The target was a tail assembly protein, and the binder was an antibody Fv.

Target sequence: MATFTLEKLREAADKKYAPTVIEAGDDSFTLQNLLRMEDSRRKRVSKLLEKADALSDEKEASTDFDATVKIFREIVVEAEANGRGKELVELVNDDAVLIDVVTAWLEASQAGEV

Starting design: VH: EVQLQQSGPELVQPGASVKISCKTSGYYLRFGTVHWVKQSHGKSLEWIGGINLFYGTTSYKQSFKDKATLTVDKSSSTAYMELNSLTSEDSAVYYCATIKQPYWGQGTLVTVSA VL: DILLTQSPAILSVSPGERVSFSCRASQSIDLDLHWFQQRINGSPRLLIEYVVLLNSGIPSRFSGSGSGTDFTLTINSVESEDIADYYCQQRKSKSPTFGSGTKLEIK

Here is the predicted structure of the unmutated complex.
Amino acid sequence: MATFTLEKLREAADKKYAPTVIEAGDDSFTLQNLLRMEDSRRKRVSKLLEKADALSDEKEASTDFDATVKIFREIVVEAEANGRGKELVELVNDDAVLIDVVTAWLEASQAGEV
Amino acid sequence: EVQLQQSGPELVQPGASVKISCKTSGYYLRFGTVHWVKQSHGKSLEWIGGINLFYGTTSYKQSFKDKATLTVDKSSSTAYMELNSLTSEDSAVYYCATIKQPYWGQGTLVTVSA
Amino acid sequence: DILLTQSPAILSVSPGERVSFSCRASQSIDLDLHWFQQRINGSPRLLIEYVVLLNSGIPSRFSGSGSGTDFTLTINSVESEDIADYYCQQRKSKSPTFGSGTKLEIK
């Protein structure tokens, strides 16, 4: 029988569910791991991800890009830990960079487990 | 639900090329990374490389840079690996996987024989 | 590349026995050590993430320990369905690597 300390379990969980941190000069923004978000927010983000996936099934590329960017802005607003998501979206001010940010967050969040 | 479905087994001659596919489904995989892993008979697992399904950016283990080429078809969420200049040393089962997540394809057997 | 060395290559035990698998890393990988099971003709199956976190659906007889360079997977009471190959994996580096594997046999 293995014995775990609570500290070891917490340390492992913190690595598995680490947030995604975006540094901008002296500012820092924290996108919560999807599985660490409050339940109602997590459900809203999950629906947004389902919507994004449905767009790719229909696929005209330019329509998919604009619609994906809109959904990704909403995801950033929901995921930012300190209510500064809109500020981050404005600061990024580049649709390709926004997609990079959300993609990094999706990979870190293991989003398929939601 | 997340699924990775690979193309069927290949029997090829030395010197030929082979291209195997990994069809992904699940809304988060559109934006994530698919990894490829080689397993020779009776041997361990060896990471080949990975490709981001949205951007098509790749990373490779150095020993596979001249052997494998990873591509993606974004509209079908299908990752591909092409192995060139096949020798008997390339005979193996090849897996696609989302290594940070617990999802693996069923494997594709490649047999290189004269 | 970070080398993972697994020992022994083969473990042969009786049902109900406790068994431990060793994985040693060539440099510190902190807690970025993960364990996989592969039954004959099957794909790898994730057992444990980050040394100690049991994956969903994995029986509680499986556990992990260690940190830094020395890691252990333990099956407290081996069952016949545990016949498989076991691999450790590190994800500390951007080039993930797997150990050489340990085969579990049941007498």
């Amino acid at each position: 029988m293995a014995t775990f300390t609570l500290e070891k379990l917490r340390e492992a969980a913190d690595k598995k569910y680490a947030p995604t941190v975006i540094e901008a000069g002296d500012d820092s923004f924290t996108l919560q791991n999807l599985l660490r978000m409050e339940d109602s927010r997590r459900k809203r983000v999950s629906k947004l991800l389902e919507k994004a996936d449905a767009l790719s099934d229909e696929k005209e590329a330019s329509t998919d890009f604009d619609a994906t960017v809109k959904i990704f802005r909403e995801i950033v607003v929901e995921a930012e830990a300190n209510g500064r998501g809109k500020e981050l979206v404005e600061l990024v001010n580049d649709d390709a960079v926004l997609i990079d940010v959300v993609t990094a967050w999706l990979e870190a969040s293991q989003a398929g487990e939601v | 639900e997340v699924q990775l479905q690979q193309s069927g087994p290949e029997l090829v001659q030395p010197g030929a090329s082979v291209k195997i596919s990994c069809k992904t489904s699940g809304y988060y995989l559109r934006f994530g990374t698919v990894h490829w892993v080689k397993q020779s008979h009776g041997k361990s697992l060896e990471w080949i490389g990975g490709i981001n399904l949205f951007y098509g950016t790749t990373s490779y283990k150095q020993s596979f840079k001249d052997k494998a080429t990873l591509t993606v078809d974004k509209s079908s969420s299908t990752a591909y690996m092409e192995l060139n200049s096949l020798t008997s040393e390339d005979s193996a089962v090849y897996y696609c996987a989302t290594i940070k997540q617990p999802y693996w394809g069923q494997g594709t057997l490649v047999t290189v024989s004269a | 590349d970070i080398l993972l060395t697994q020992s022994p290559a083969i473990l042969s035990v009786s049902p109900g026995e406790r068994v431990s698998f060793s994985c040693r890393a060539s440099q510190s990988i902190d807690l970025d050590l993960h364990w996989f099971q592969q039954r004959i003709n099957g794909s790898p199956r994730l057992l444990i993430e980050y040394v100690v976190l049991l994956n969903s659906g994995i029986p509680s007889r499986f556990s992990g320990s260690g940190s830094g360079t020395d890691f252990t997977l333990t099956i407290n009471s081996v069952e016949s369905e545990d016949i498989a190959d076991y691999y450790c994996q590190q994800r500390k580096s951007k080039s993930p690597t797997f150990g050489s594997g340990t085969k579990l046999e049941i007498k």

Every structure and binding effect described here came from computational prediction, and none was measured. Numbering is sequential along each chain. Binder residues carry VH or VL, and all others belong to the target.

The starting Fv sat across a mostly helical surface. In CDR-H1, VH Phe31 packed against Ala52, Phe72 and Leu106, VH Arg30 hydrogen-bonded to Ser56, and VH Thr33 hydrogen-bonded to Glu107. CDR-H2 lay against Ile99. The light chain covered the N-terminal region, with VL Tyr50, VL Val52 and VL Leu53 along the stretch from Phe4 to Lys16, and VL Glu49 forming a salt bridge with Lys16.

## Variant 1: VH Leu29Ile

VH Leu29, in CDR-H1, had no stable contact with the target. With isoleucine there, the complex was predicted to be about as stable as before. VH Tyr27 gained a hydrogen bond to Glu50, but the new residue also stayed off the target, probably why exchanging these similar side chains mattered little. The starting design remained the current lead.

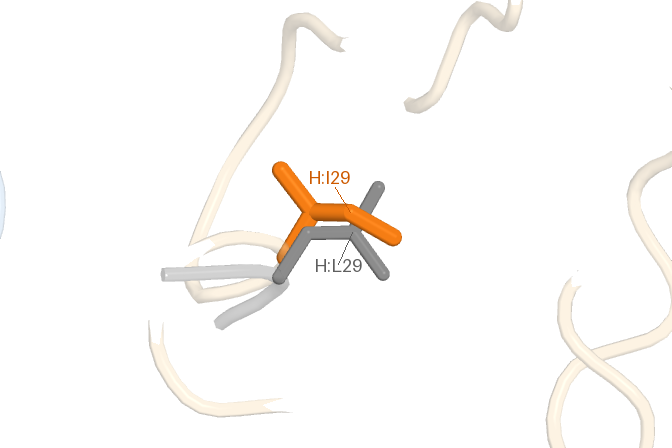
VH Leu29Ile, with the old side chain gray and the new one orange; target residues, blue in other close-ups, are too distant to appear. The close-ups each come from a single predicted structure, whose polar contacts are dashed; the text goes by what most predictions agree on, which may be fewer bonds.

## Variant 2: VH Tyr103His, VL Leu53Val

VH Tyr103, in CDR-H3, grazed Glu113, while VL Leu53, in CDR-L2, packed against Ala12 and Lys16. If tested, this variant was expected to fall behind the current lead, and it was dropped. The histidine made no lasting contact, and the valine kept only Ala12. Valine may have been too short to reach Lys16, though either mutation could have been responsible.

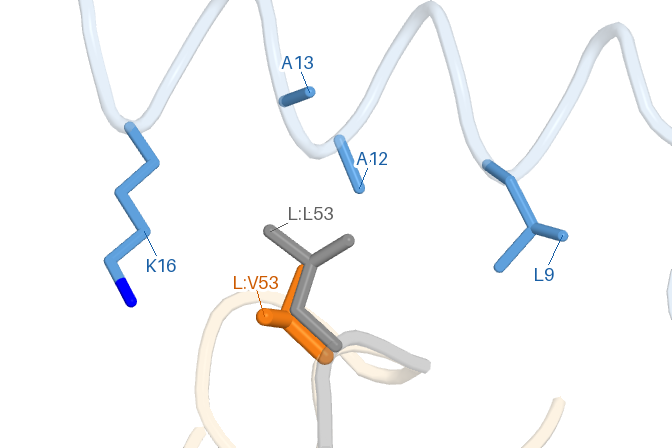
VL Leu53Val with Leu9, Ala12, Ala13 and Lys16.

## Variant 3: VH Thr33Tyr

VH Thr33 hydrogen-bonded to Glu107 through both backbone and side chain. The tyrosine variant was predicted to bind on par with the current lead and was not kept. The ring packed against Glu107, perhaps offsetting the loss of those bonds, while VH Tyr55 let go of Ala96 and Asp100.

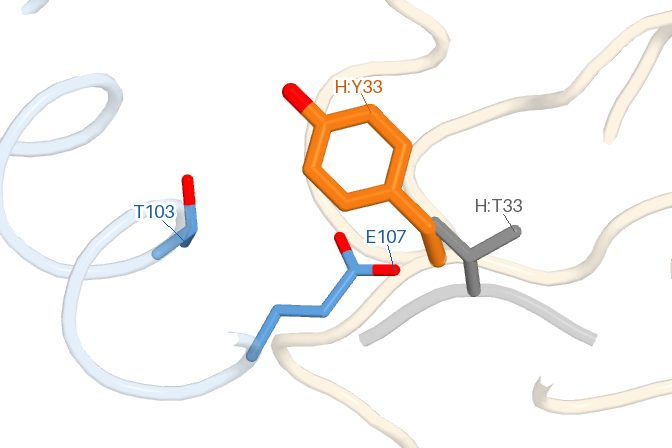
VH Thr33Tyr with Thr103 and Glu107.

## Variant 4: VH Leu29Ile, VH Gly32Leu

VH Leu29 lay off the target, and VH Gly32 only brushed Glu107. Swapping in isoleucine and leucine gave a stronger predicted binder, which became the current lead. VH Leu32 packed against Leu106 and Glu107, although VH Tyr55 again lost its hold on Ala96 and Asp100. Since VH Leu29Ile alone had been neutral, the gain probably came from the leucine filling space that glycine had left empty.

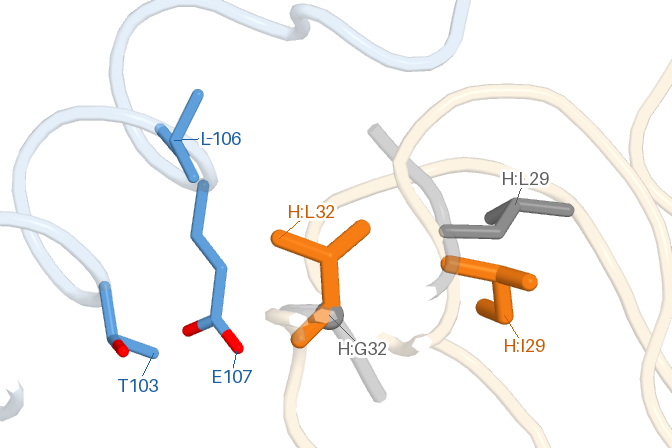
VH Gly32Leu and VH Leu29Ile with Thr103, Leu106 and Glu107.

## Variant 5: VH Tyr27His

In the current lead, VH Tyr27 made only glancing contact with Asp53 and Gly112. Histidine appeared to improve modelled binding and was carried forward. It touched the same residues, plus Val114, just as lightly. Elsewhere, the VH Tyr28 backbone gained a hydrogen bond to Asp53 and VH Gln101 gained one to the Gly112 backbone, while VH Arg30 lost its bond to Ser56. The benefit was probably indirect, with the smaller ring letting CDR-H1 settle differently.

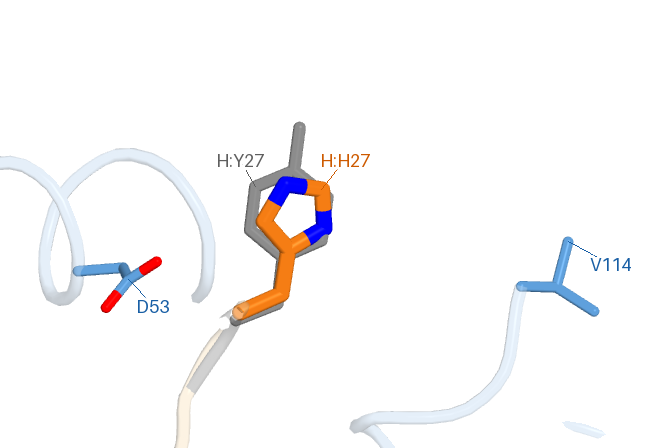
VH Tyr27His with Asp53 and Val114.

## Variant 6: VH Tyr28Met, VH Thr57Leu

VH Tyr28 packed against Leu49, Glu50, Asp53 and Ala111, besides its backbone bond to Asp53. VH Thr57, in CDR-H2, skimmed Asp100. In the model, this variant looked like a worse binder than the current lead, and it was set aside. The methionine kept only Leu49 and Glu50, and the leucine added nothing. VH Arg30 traded its bonds to Ala52 and Asp64 for a salt bridge with Asp57, and VH Phe31 left Thr68, suggesting a less favorable seating of the loop.

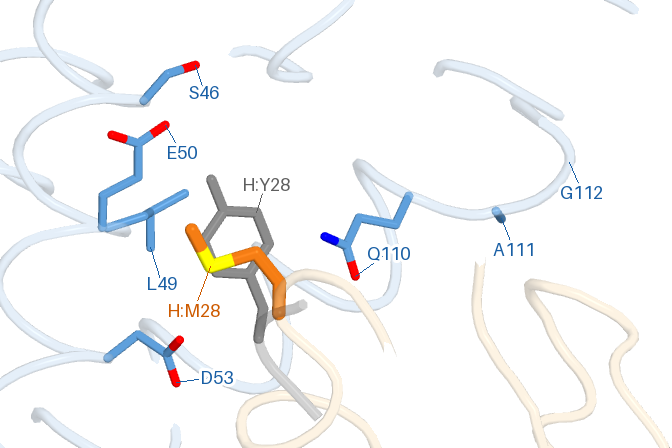
VH Tyr28Met with Leu49, Glu50, Asp53 and Ala111.

## Variant 7: VH Tyr55Phe

VH Tyr55, in CDR-H2, now rested on Phe65, Ala96 and Ile99. With phenylalanine in its place, the complex was predicted to be less stable, so the current lead stood. The ring kept Ile99 and otherwise shifted to Phe72. VH Arg30 again exchanged Ala52 and Asp64 for Asp57, also bonding to Ser56, and VH Tyr28 swapped its bond to Asp53 for one to the Ser46 backbone. This rearrangement may have been the cost, but the contacts did not explain why removing a hydroxyl caused it.

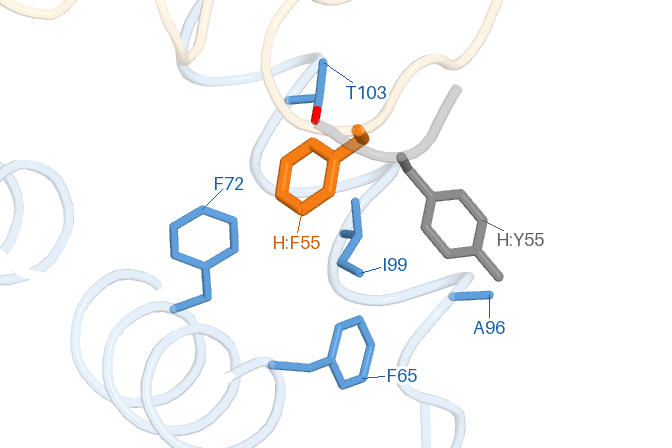
VH Tyr55Phe with Phe65, Phe72, Ala96 and Ile99.

## Variant 8: VL Lys92Tyr

VL Lys92, in CDR-L3, had no persistent target contact. If tested, the tyrosine variant was expected to finish level with the current lead, and it was not adopted. VH Arg30 picked up a salt bridge with Asp53, but the tyrosine itself seemed too far from the target to matter.

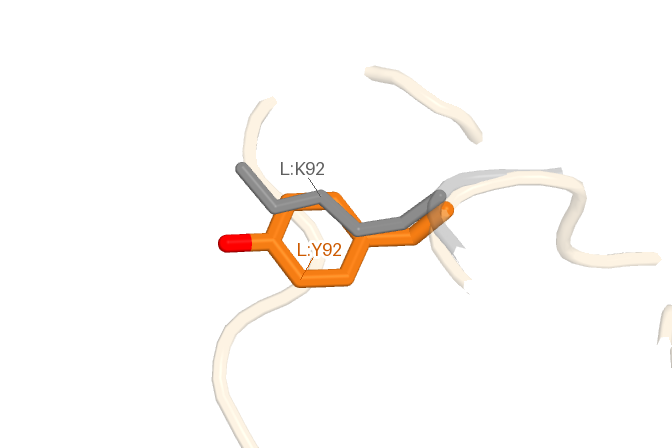
VL Lys92Tyr, with no target residue near enough to draw.

## Variant 9: VH Thr33Ser, VH Tyr55Thr

VH Thr33 held Glu107 through backbone and side chain, and VH Tyr55 packed against Phe65, Ala96 and Ile99. The variant was predicted to bind more strongly and became the current lead. The serine kept only the backbone bond, and the threonine lightly touched Ile99, Asp100 and Thr103. VH Gln101 lost Gln110 and Gly112, but VH Arg30 gained a salt bridge to Asp53 and a hydrogen bond to its backbone. Smaller side chains may have let CDR-H1 sit closer, though neither mutation was tried alone.

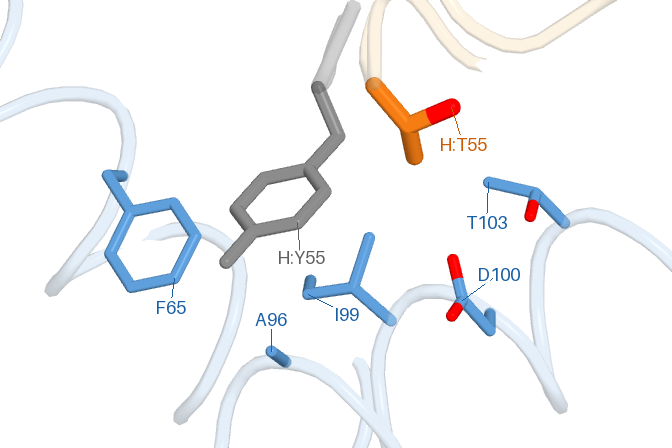
VH Tyr55Thr with Phe65, Ala96, Ile99, Asp100 and Thr103.

## Variant 10: VH Phe31Val, VH Ser33Tyr

VH Phe31 lay among Ala52, Asp53, Thr68, Phe72 and Leu106, and the VH Ser33 backbone bonded to Glu107. Swapping in valine and tyrosine left a far weaker predicted binder, which was discarded. The valine reached only Phe72 and Leu106, the tyrosine packed against Thr103 and Glu107 without the backbone bond, and VH Arg30 lost its bonds to Ala52 and Asp53. An underfilled pocket was the likelier cause, since VH Tyr33 had been tolerated earlier, albeit in a different background.

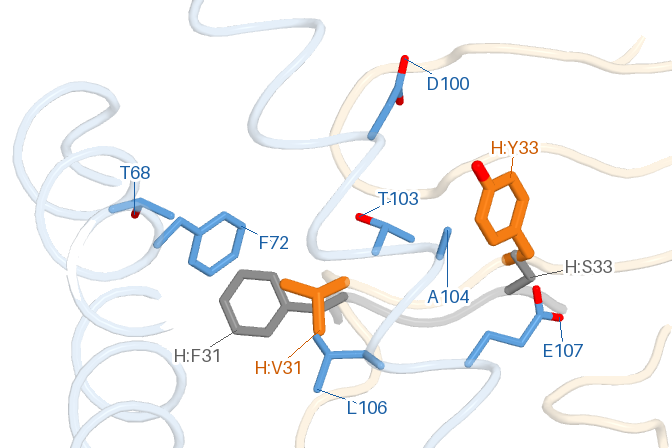
VH Phe31Val and VH Ser33Tyr with Thr68, Phe72, Thr103, Leu106 and Glu107.

## Variant 11: VH Arg30His, VH Ser33Asp

VH Arg30 formed salt bridges with Asp53 and Asp64, bonded to the backbones of Ala52 and Asp53, and packed against Ser56. VH Ser33 made its backbone bond to Glu107. The mutations appeared to impair modelled binding and were not kept. The histidine bonded to Asp53 and touched Ser56 but formed no salt bridges. The aspartate kept the backbone bond while placing a negative charge beside Glu107. Both lost attraction and added repulsion may have contributed.

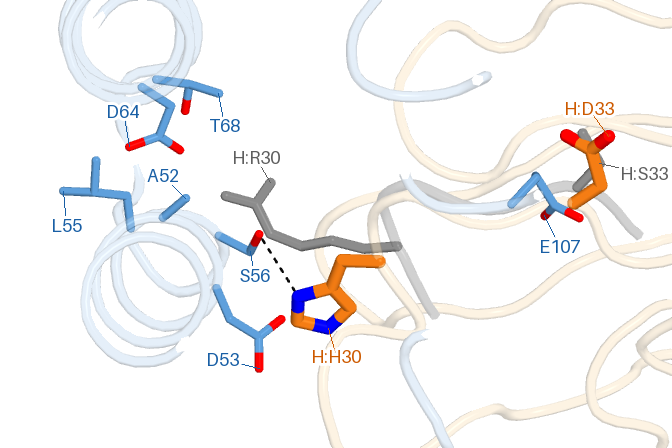
VH Arg30His and VH Ser33Asp with Asp53, Ser56, Asp64 and Glu107.

## Variant 12: VH Tyr103Asp, VL Val52Phe

VH Tyr103 grazed Gly112 and Glu113, and VL Val52 packed against Phe4, Lys8 and Leu9. In the model, the variant looked neither better nor worse, so the current lead stayed. The aspartate sat near the like-charged Glu113, and the phenylalanine kept Phe4 and Lys8 but lost Leu9. New contacts from VH Ile99 to Glu107, and from VH Lys100 to Lys16 and Gln110, may have compensated.

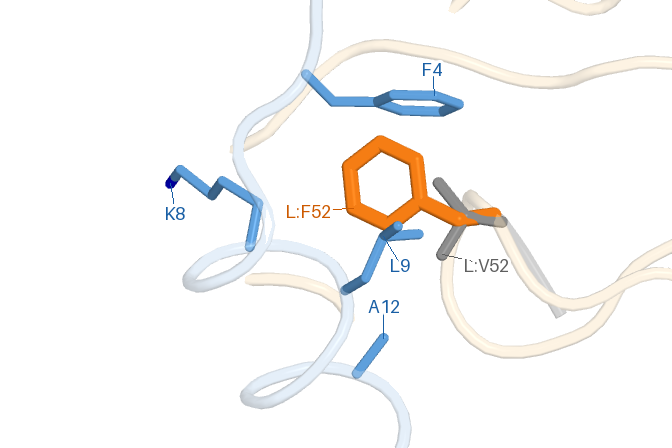
VL Val52Phe with Phe4, Lys8, Leu9 and Ala12.

## Variant 13: VH Tyr28Arg, VH Arg30Ser

VH Tyr28 covered Leu49, Glu50, Asp53 and Ala111, while VH Arg30 bridged Asp53 and Asp64. With both mutations, the complex was predicted to be less stable, and the variant was dropped. The new arginine packed against Leu49 and Ala111 and bonded to the Ala111 backbone, while the serine hydrogen-bonded to Asp53 and Ser56. Neither formed a salt bridge, suggesting that the positive charge was useful only where it could pair with the aspartates.

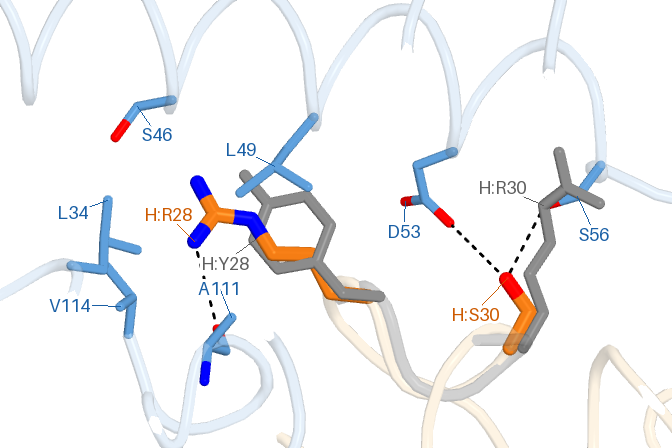
VH Tyr28Arg and VH Arg30Ser with Leu49, Asp53, Ser56 and Ala111.

## Variant 14: VH Arg30Pro, VH Phe31Tyr

VH Arg30 paired with Asp53 and Asp64, next to VH Phe31 in its pocket by Phe72 and Leu106. If tested, this variant was expected to trail the current lead, and it was not retained. The proline merely packed against Ser56. The tyrosine stayed in the pocket and bonded to the Ala52 backbone, but lost Asp53 and Thr68. The missing salt bridges were again a plausible cause, though the added hydroxyl could not be ruled out.

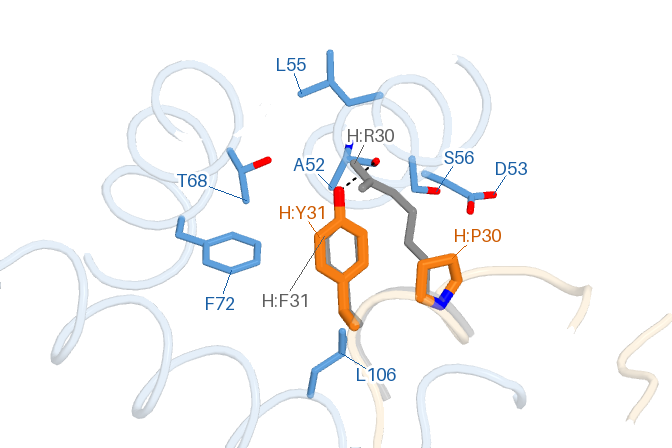
VH Phe31Tyr and VH Arg30Pro with Ala52, Asp53, Ser56, Phe72 and Leu106.

## Variant 15: VH Tyr28Val, VH Ser33Asn

VH Tyr28 spanned Leu49, Glu50, Asp53 and Ala111, and the backbones of VH Tyr28 and VH Ser33 bonded to Asp53 and Glu107, respectively. Predicted binding was on par with the current lead, which remained in place. The valine packed against Leu49 and Leu106, the asparagine added a side-chain bond to Glu107, and both backbone bonds survived. These contacts perhaps balanced the loss of the ring and of the bonds from VH Arg30 to Asp53.

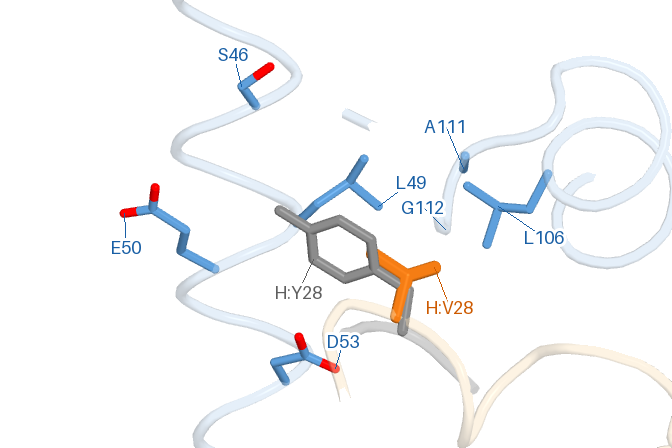
VH Tyr28Val with Leu49, Glu50, Asp53, Leu106 and Ala111.

## Variant 16: VH Tyr28Ser, VL Glu49Gln

VH Tyr28 packed against the helix around Leu49 and bonded to Asp53, while the framework residue VL Glu49 formed a salt bridge with Lys16. With serine and glutamine swapped in, the design was computed to bind much like the current lead and was not adopted. The serine bonded to Asp53 through backbone and side chain, taking up a partner that VH Arg30 lost, and the glutamine only brushed Lys16. Neither the aromatic ring nor the VL salt bridge seemed essential.

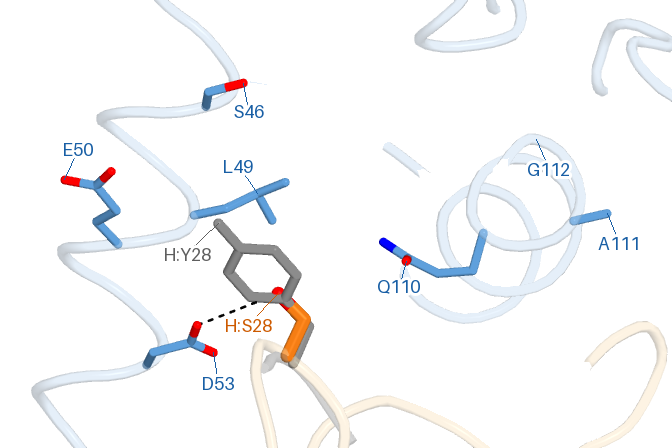
VH Tyr28Ser with Leu49, Glu50, Asp53 and Ala111.

## Variant 17: VH Tyr28Lys, VL Glu49Lys

The same residues were replaced: VH Tyr28, over Leu49 and Asp53, and VL Glu49, paired with Lys16. The lysines appeared to impair modelled binding and were not kept. VH Lys28 retained Leu49 and the backbone bond to Asp53, much as the tolerated valine had. VL Lys49 pressed a positive charge against Lys16, making repulsion the likelier explanation, though it was not isolated.

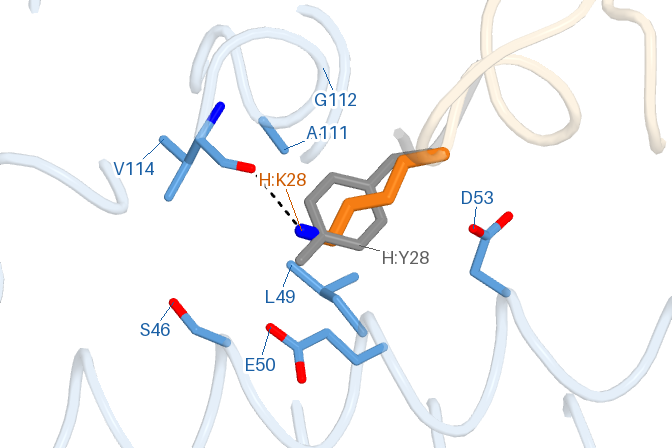
VH Tyr28Lys with Leu49, Glu50, Asp53 and Ala111.

## Variant 18: VL Leu31Phe, VL Leu53Asn

VL Leu31, in CDR-L1, packed against Glu11, and VL Leu53 against Ala12 and Lys16. In the model, the variant looked like a worse binder, and it was set aside. The phenylalanine added Lys8 and Ala12, but the asparagine hardly engaged Ala12 or Lys16. VL Tyr50 also lost Ala12, and VL Val52 lost Lys8. The larger ring may have displaced its neighbors, or the polar asparagine may have suited this nonpolar contact poorly.

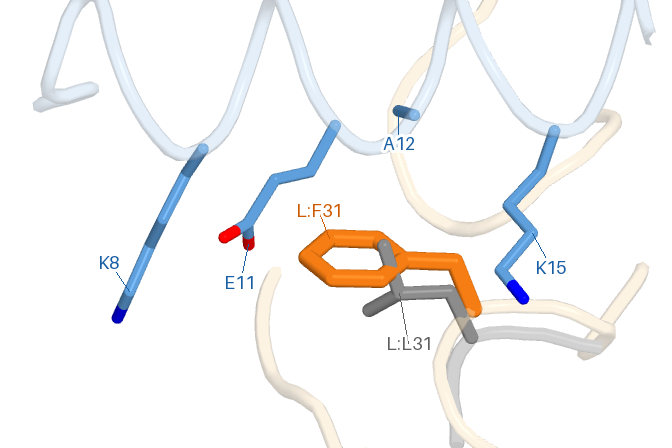
VL Leu31Phe with Lys8, Glu11, Ala12 and Lys15.

## The final design

The best design was variant 9, carrying VH Tyr27His, VH Leu29Ile, VH Gly32Leu, VH Thr33Ser and VH Tyr55Thr. It was predicted to bind far better than the starting design, with a confidently modelled interface.

Final sequence: VH: EVQLQQSGPELVQPGASVKISCKTSGHYIRFLSVHWVKQSHGKSLEWIGGINLFTGTTSYKQSFKDKATLTVDKSSSTAYMELNSLTSEDSAVYYCATIKQPYWGQGTLVTVSA VL: DILLTQSPAILSVSPGERVSFSCRASQSIDLDLHWFQQRINGSPRLLIEYVVLLNSGIPSRFSGSGSGTDFTLTINSVESEDIADYYCQQRKSKSPTFGSGTKLEIK

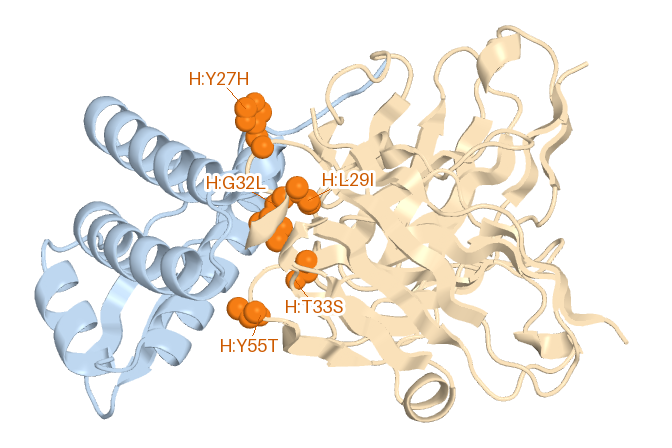
The whole final complex, with the target pale blue, the binder pale orange and the side chains that differ from the start as orange spheres.

## What the predictions favored

CDR-H1 carried much of the interface. The predictions favored VH Arg30 reaching Asp53, Asp64 and the Ala52 backbone, a large aromatic such as VH Phe31 against Phe72 and Leu106, and hydrophobic VH Leu32 against Leu106 and Glu107. Backbone bonds from VH 28 to Asp53 and from VH 33 to Glu107 persisted with several different side chains. Histidine was preferred to tyrosine at VH 27, and small polar residues did well together at VH 33 and VH 55, beside VH Phe54 on Thr68 and Ile99.

In the light chain, the favored design kept VL Tyr50, VL Val52 and VL Leu53 against the N-terminal region, particularly Ala12 and Lys16, with an acidic or neutral residue at VL 49.

The changes to avoid, mostly inferred from paired mutations, were replacing VH Arg30, shrinking VH Phe31, making VL Leu53 shorter or polar, and placing like charges at VH 33 beside Glu107 or at VL 49 beside Lys16. Phenylalanine at VH 55 lowered predicted binding on its own.